Q: The target is a DUF2141 domain-containing protein from Psychrilyobacter: MKYFLFFLFFINIKSYPFQIEVVNITDKKASVYIVVFDHKDGFPFKGEKGIFKWKGTPAEAEKGVSTGLPDGNYAVAVFQDTDGNGELTKWFFGKPREPYGLLGAVEKPKKKPDFSENSKKISRDSVLQIRLWEP

The starting minibinder is: EYLNEEEYEKFFNEFKKFVERFDEELGEEFAEDVKELFDLFEKKEYEKLEKFVEKGKKVENIEEFKELFDEYADVLWEFIEEAEQ

In silico complex, binder last:
Amino acid sequence: MKYFLFFLFFINIKSYPFQIEVVNITDKKASVYIVVFDHKDGFPFKGEKGIFKWKGTPAEAEKGVSTGLPDGNYAVAVFQDTDGNGELTKWFFGKPREPYGLLGAVEKPKKKPDFSENSKKISRDSVLQIRLWEP
Amino acid sequence: EYLNEEEYEKFFNEFKKFVERFDEELGEEFAEDVKELFDLFEKKEYEKLEKFVEKGKKVENIEEFKELFDEYADVLWEFIEEAEQ
């Protein structure tokens, strides 16, 4: 009986517009930030420039975050704030010092991410997985 | 193809002197980043750093210093990744 209710609840969550699941989270306490961009200004980590911003726990990010966004072309960045300052700690030239990830990265980024290279055409029914890389 | 040990030591010393000279203007967090980068240079030779070093020796003010690091941001990103392997 109660497993049936769990299953129904899970199904309802998956009917939202495209969802982001964060994987390979090694710090189980630090807040996770997700930022979605439809343009290059502020990409990848200036959240105030994104069209969608989310902050939550590792557990919430692993279960999935619904964006509410329509079909479109987007780049997605994720990071953890391990020192608790509310921002991604970075080298002054932009390289992260805390865990981070980018939609579509199949290996750890070796140079400054570019919006046009990291943007993807995303259907609103998609479930996207983004891997975190250690800095 | 790579800077030799003597050239890296000279670069490290000039960088350290520059940071110390302009410490107040660069800010504490910026100075710490440069010092950590300096330590990584000692661990790893990297051919692409030769132009960075050459231009760095010609820097006369803080604005030029910041512009140098912006220009070489991709090279520095790649260097740090390789040095930390």
């Amino acid at each position: 009986m109660k497993y049936f209710l769990f299953f129904l609840f899970f199904i309802n969550i998956k009917s939202y517009p495209f969802q982001i699941e964060v994987v390979n989270i090694t710090d189980k306490k630090a807040s996770v930030y997700i930022v979605v961009f439809d343009h290059k200004d502020g990409f990848p980590f200036k959240g105030e420039k994104g069209i969608f911003k989310w902050k939550g726990t590792p557990a919430e990010a692993e279960k999935g975050v619904s964006t509410g966004l329509p079909d479109g072309n987007y780049a997605v960045a994720v990071f953890q704030d391990t020192d608790g300052n509310g921002e991604l700690t970075k080298w002054f030239f932009g390289k992260p010092r805390e865990p981070y990830g980018l939609l579509g990265a199949v290996e750890k980024p070796k140079k400054k991410p570019d919006f046009s290279e990291n943007s993807k055409k995303i259907s609103r029914d998609s479930v996207l997985q983004i891997r975190l890389w250690e800095p | 193809e790579y800077l030799n040990e003597e050239e890296y030591e000279k670069f490290f010393n000039e960088f350290k002197k520059f940071v110390e000279r302009f410490d107040e203007e660069l800010g504490e967090e910026f100075a710490e980043d440069v010092k950590e980068l300096f330590d990584l240079f000692e661990k790893k030779e990297y051919e692409k750093l030769e132009k960075f070093v050459e231009k760095g020796k010609k820097v006369e003010n803080i604005e030029e210093f910041k512009e140098l690091f912006d220009e070489y941001a991709d090279v520095l990103w790649e260097f740090i990744e390789e040095a930390e392997q």

A: All structures and binding changes here are computed predictions, not laboratory measurements.

Q: Does D33Q/L76F affect how the binder binds the target?

A: It seems to: predicted binding improves, and this becomes the best design so far. In binder helix 4, Phe76 reaches target Phe92 and Phe93, where leucine met only Phe93. Binder Leu37 now joins these rings too. In helix 2, Gln33 trades aspartate's salt bridge to target Arg97 for a hydrogen bond to the Lys90 backbone. Closer aromatic packing may explain the gain, though neither substitution is isolated.

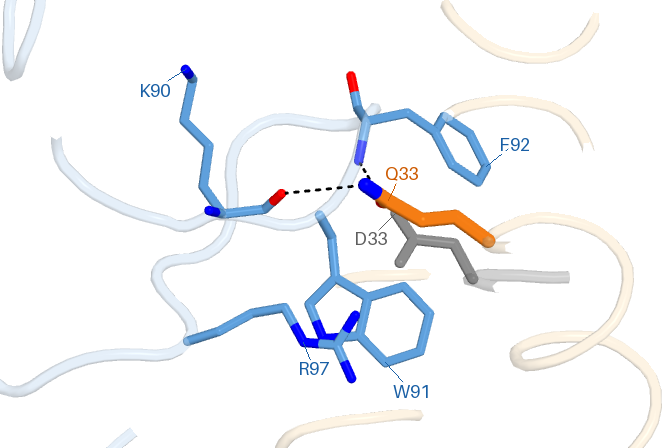
D33Q beside target Lys90, Trp91, Phe92 and Arg97, with the old side chain gray, the new one orange and target residues blue. Dashes in these pictures mark polar contacts in a single prediction; the discussion ignores those that don't recur across predictions.

Q: Is the binder worse after F30I/A73G/E78Q than the best design so far?

A: Yes, it is predicted to bind far worse. Binder Ile30 still touches target Phe92, and positions 73 and 78 remain marginal. However, binder Leu37 loses target Phe92 and Phe93, and binder Phe76 loses Phe92. A smaller side chain at 30 or a flexible glycine in helix 4 could loosen the pocket.

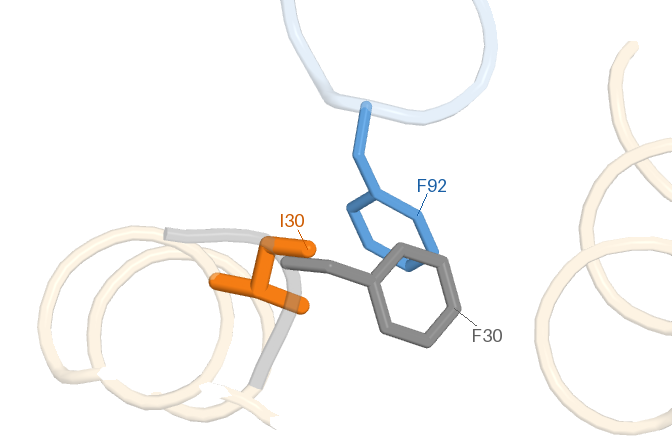
F30I beside target Phe92.

Q: Any binding penalty from F76A/E81H?

A: Yes, a large predicted penalty. Binder Ala76 keeps target Phe93 but cannot reach Phe92. Along the same helix, His81 gives up glutamate's salt bridges to target Lys95 and Lys108, lying against Lys108 and Lys110 and hydrogen-bonding to the Pro109 backbone. Either change could be responsible.

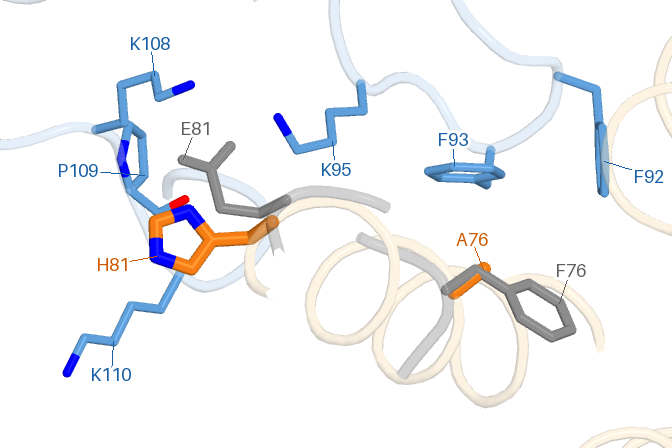
E81H and F76A with target Phe92, Phe93, Lys95, Lys108, Pro109 and Lys110.

Q: Is the I80V/E84Q version a better binder than the best design so far?

A: No, they're on par in the predictions, and neither substitution is kept. Binder Val80 covers target Trp91, Phe93 and Lys95 as isoleucine did, and position 84 only grazes the target with either side chain. Binder Gln33 loses its bond to target Lys90 without evident cost.

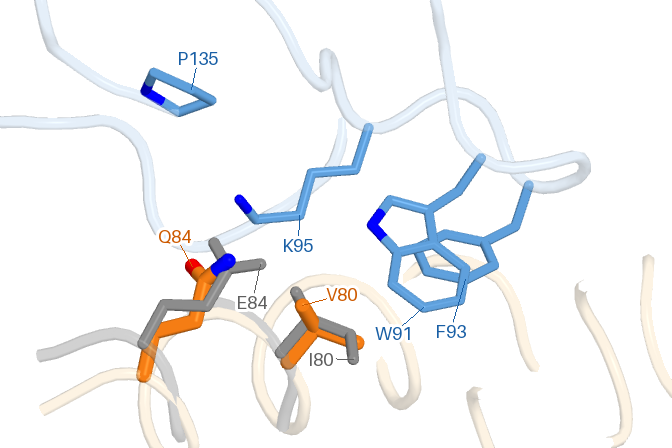
I80V and E84Q with target Trp91, Phe93, Lys95 and Pro135.

Q: Can the E29K/F76A variant out-bind the best design so far?

A: No, it is predicted to fall far short, with no reliable placement on the target. Binder Glu29 had no consistent contact, so losing Phe76's ring against target Phe92 and Phe93 is the likelier cause, although the new positive charge may contribute.

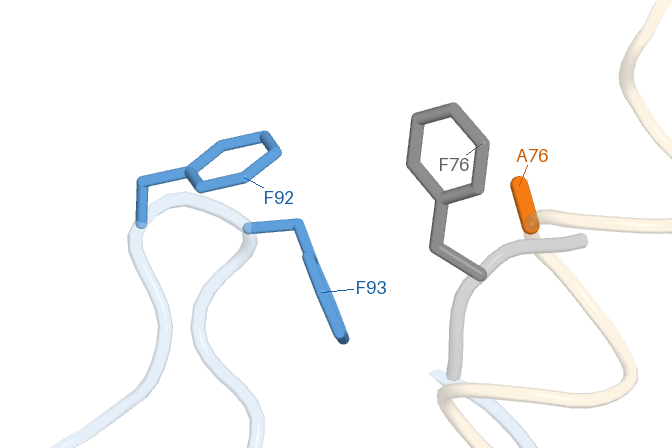
F76A laid onto the earlier design's pose, beside target Phe92 and Phe93.

Q: Tell me whether F76A/I80L affects binding.

A: It seems to: modelled binding weakens greatly. Binder Leu80 keeps isoleucine's partners, target Trp91, Phe93 and Lys95, while binder Ala76 again loses target Phe92. Binder Phe69 gains contact with target Phe93, but apparently cannot replace the missing ring.

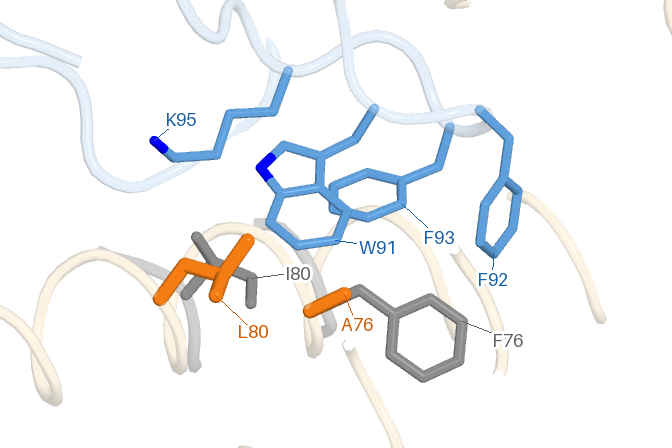
I80L and F76A with target Trp91, Phe92, Phe93 and Lys95.

Q: Does L37M/E84I leave the binder worse than the best design so far?

A: Yes, it is expected to bind much worse. In binder helix 2, Met37 touches target Trp91 and Phe92, whereas leucine touched Phe92 and Phe93. Binder Ile84 stays peripheral. Leucine's branched shape may fit the phenylalanines better, though a hydrophobic residue at the exposed position 84 could also hurt.

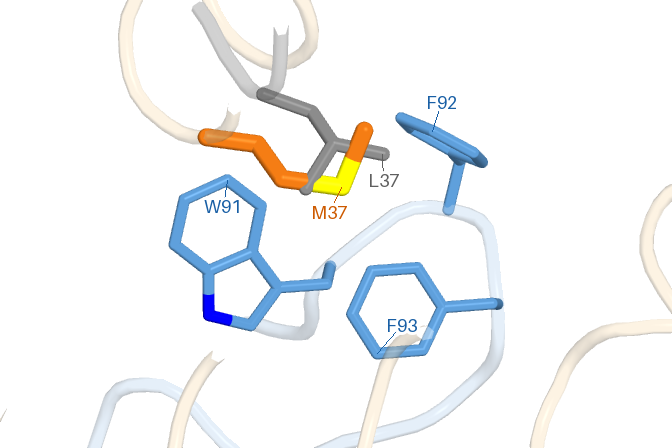
L37M with target Trp91, Phe92 and Phe93.

Q: Any penalty from L37D/F76R/E78D?

A: Yes, a heavy one in the prediction, which finds no dependable bound arrangement. Binder Leu37 and Phe76 both lay against target Phe92 and Phe93, and burying charges there is probably costly. Binder Glu78 had only brushed target Lys110.

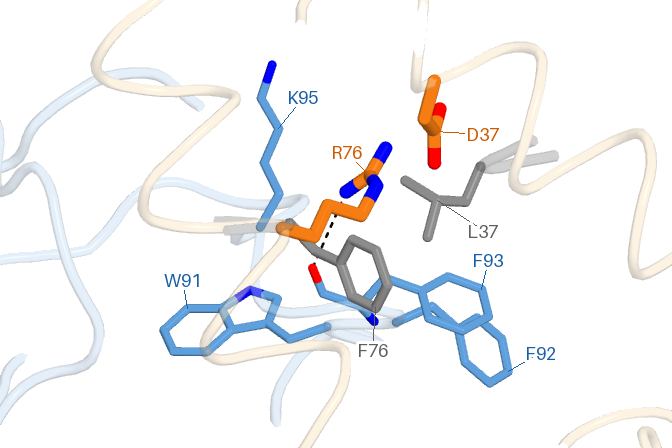
F76R and L37D with target Trp91, Phe92, Phe93 and Lys95.

Q: Is L37R/A73R/F76Y better than the best design so far?

A: No, it's a far poorer binder by prediction, and its position on the target is uncertain. Arginines at binder positions 37 and 73 would bring bulk and charge to the pocket for target Phe92 and Phe93. That prevents judging tyrosine at 76 separately.

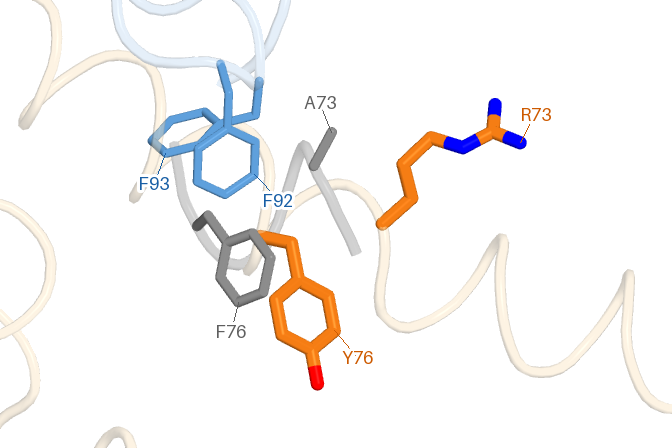
F76Y and A73R laid onto the earlier design's pose, beside target Phe92 and Phe93.

Q: Can F69H/F76L/I80F out-bind the best design so far?

A: No, computed binding falls well short. In helix 4, Leu76 and Phe80 keep their predecessors' partners, while His69 adds contact with target Phe93 and a hydrogen bond to the Phe92 backbone. The contacts don't explain the loss.

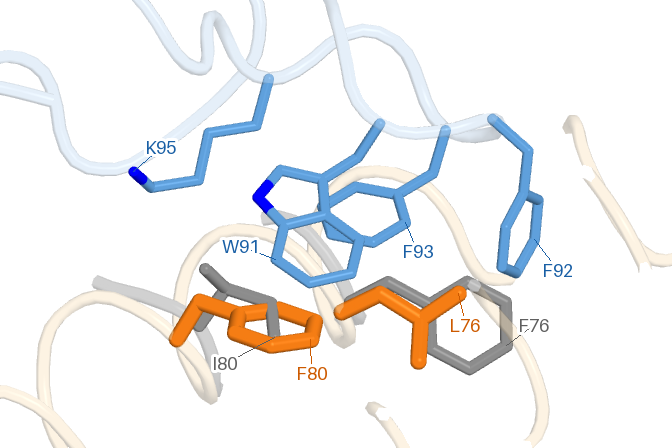
I80F and F76L with target Trp91, Phe92, Phe93 and Lys95.

Q: Does Q33D/F69M affect binding?

A: It seems to: predicted binding improves, making this the best design so far. Binder Asp33 regains the salt bridge to target Arg97, keeps the hydrogen bond to the Phe92 backbone and drops the one to Lys90. Binder Met69 meets target Phe92 as phenylalanine did. Charge pairing or methionine's flexibility could help. The reversal also suggests that Phe76 drove the first round's gain.

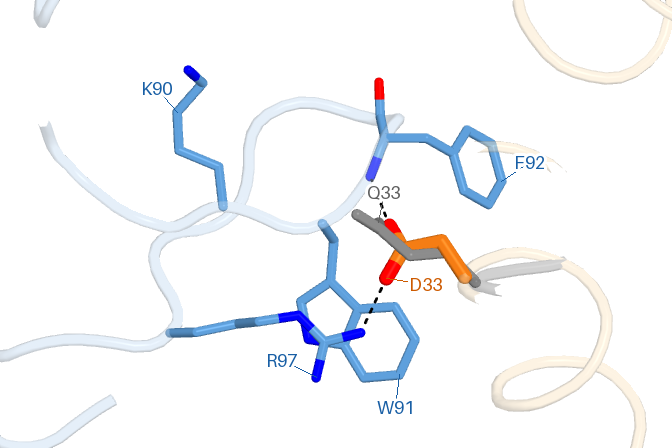
Q33D with target Lys90, Trp91, Phe92 and Arg97.

Q: Is the binder worse after D74E/E81K?

A: Yes, it is predicted to be far worse, with no trustworthy docking. Binder Glu81 paired with target Lys95 and Lys108, which would probably repel a lysine. Binder Asp74 only skimmed target Lys111 and Lys112, and glutamate preserves its charge, making that the less likely cause.

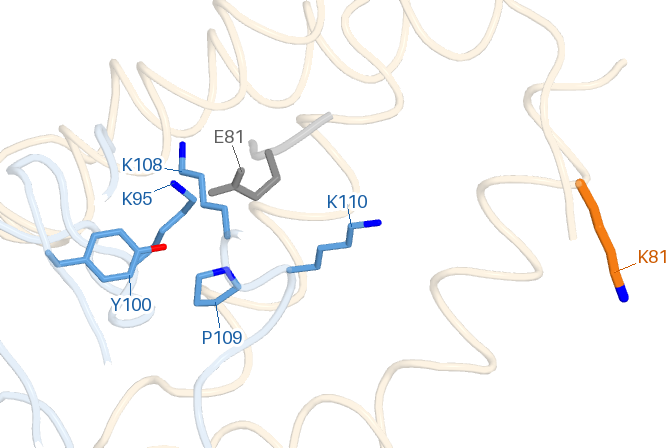
E81K laid onto the earlier design's pose, among target Lys95, Tyr100, Lys108, Pro109 and Lys110.

Q: Any binding penalty from V34I/L40V/E81I?

A: Yes, a large computed penalty. In helix 2, Ile34 retains target Phe92, but the shorter Val40 loses target Trp91. Binder Ile81 touches target Lys95 and Lys110, yet its side chain offers no polar interaction to replace glutamate's salt bridges. Both losses may matter.

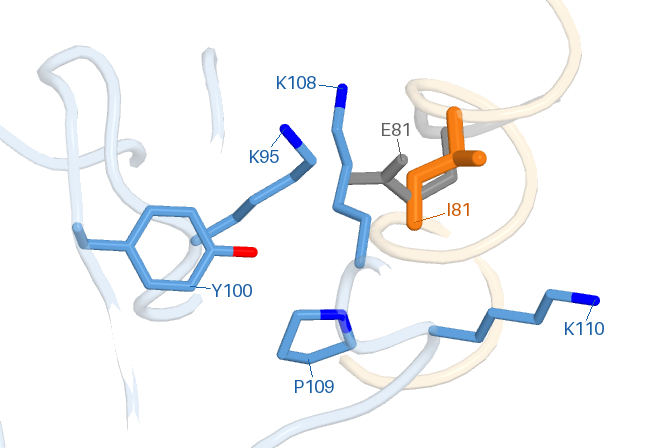
E81I among target Lys95, Tyr100, Lys108, Pro109 and Lys110.

Q: Is the E42S/I80V/E81H version better than the best design so far?

A: Yes, it's the better binder by prediction, and all three substitutions carry forward. Binder Val80 adds target Phe93, which isoleucine had ceased to touch, to Trp91 and Lys95. Binder His81 exchanges glutamate's salt bridges for contact with target Lys108 and Lys110 and a hydrogen bond to the Pro109 backbone. Binder Glu84 takes over pairing with target Lys95 and reaches Pro135, plausibly compensating. Binder position 42 stays off the interface. No substitution earns sole credit, but histidine can evidently fit, pointing to F76A in the third round's loss.

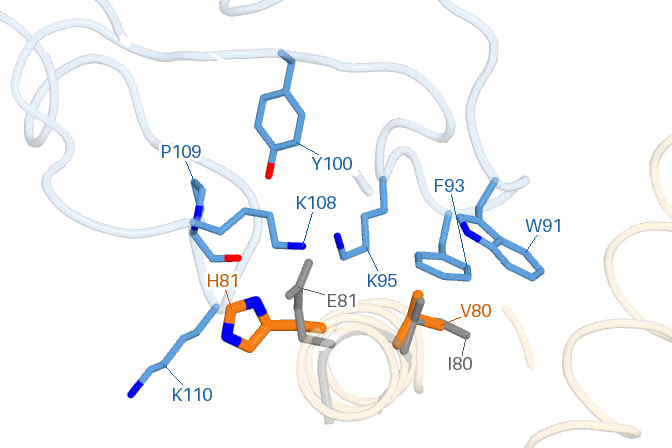
E81H and I80V with target Trp91, Phe93, Lys95, Tyr100, Lys108, Pro109 and Lys110.

Q: Can V34K/E36G out-bind the best design so far?

A: No, it is predicted to fall far short, and no convincing complex emerges. Binder Lys34 puts a charge where valine met target Phe92. Binder Gly36 removes the side chain that touched target Trp91 and paired with Arg97, and may destabilize helix 2.

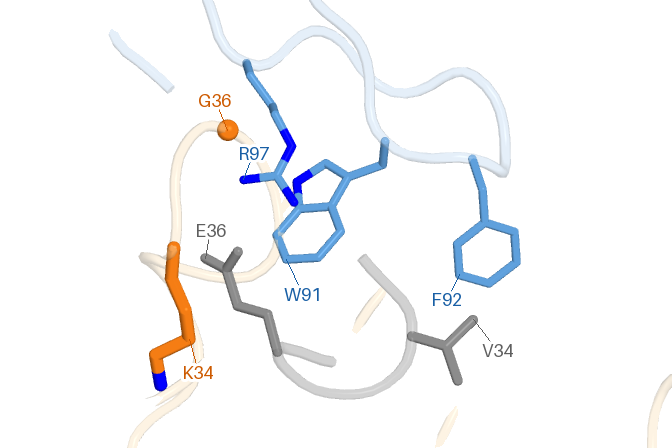
E36G and V34K laid onto the earlier design's pose, beside target Trp91, Phe92 and Arg97.

Q: Tell me whether M69F/F76A/E84Q affects binding.

A: It seems to: modelled binding weakens sharply. Binder Phe69 keeps target Phe92, but binder Ala76 loses it. Binder Gln84 disengages, surrendering glutamate's salt bridges to target Lys95 and Lys108 and its contact with Pro135. Both packing and charge pairing appear to suffer.

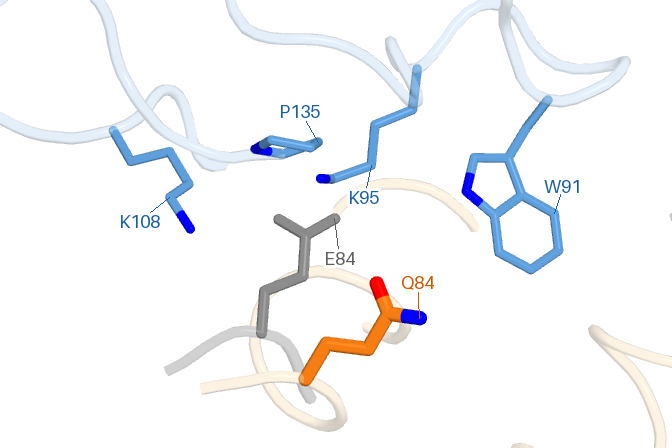
E84Q with target Trp91, Lys95, Lys108 and Pro135.

Q: Is the binder worse after M69F/E84Q than the best design so far?

A: Yes, it is predicted to bind far worse even with Phe76 intact. Binder Phe69 still meets target Phe92, while binder Gln84 offers only a hydrogen bond to target Lys95 in place of the salt bridges. E84Q was tolerated alongside Glu81, so its charge may matter more once His81 is present. Losing Met69 could also contribute.

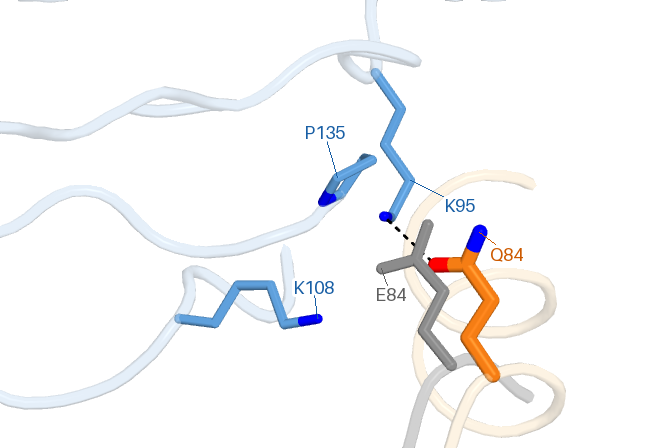
E84Q with target Lys95, Lys108 and Pro135.

Q: Which design is best overall?

A: The fourteenth round's design, carrying E42S/F69M/L76F/I80V/E81H, has a confidently modelled interface and is predicted to bind far better than the start: EYLNEEEYEKFFNEFKKFVERFDEELGEEFAEDVKELFDLFSKKEYEKLEKFVEKGKKVENIEEFKELMDEYADVFWEFVHEAEQ

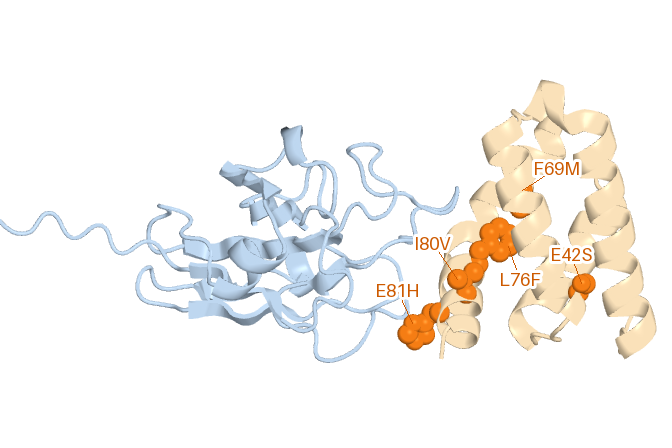
The final complex, with the target pale blue, the binder pale orange and side chains differing from the start as orange spheres.

Q: What does this target want from a binder?

A: The predictions favor a hydrophobic pocket between binder helices 2 and 4 for the target's Trp91, Phe92 and Phe93 loop. Binder Phe76 and Leu37 meet both phenylalanines, supported by Phe30, Val34, Leu40, Met69 and a compact Val80. Binder Trp77, never substituted, lies across target Phe93 to Pro96 and Pro109 to Pro113.

Around that pocket, they favor acids facing the target's basic residues: binder Asp33 and Glu36 for target Arg97, and binder Glu84 for target Lys95 and Lys108, with binder His81 hydrogen-bonding to the target Pro109 backbone.

They disfavor designs that shrink binder position 76, put charges at 34, 37 or 76, introduce helix glycines, or leave the target's lysines without an acidic partner. Because substitutions came in groups, these preferences for individual positions remain inferences.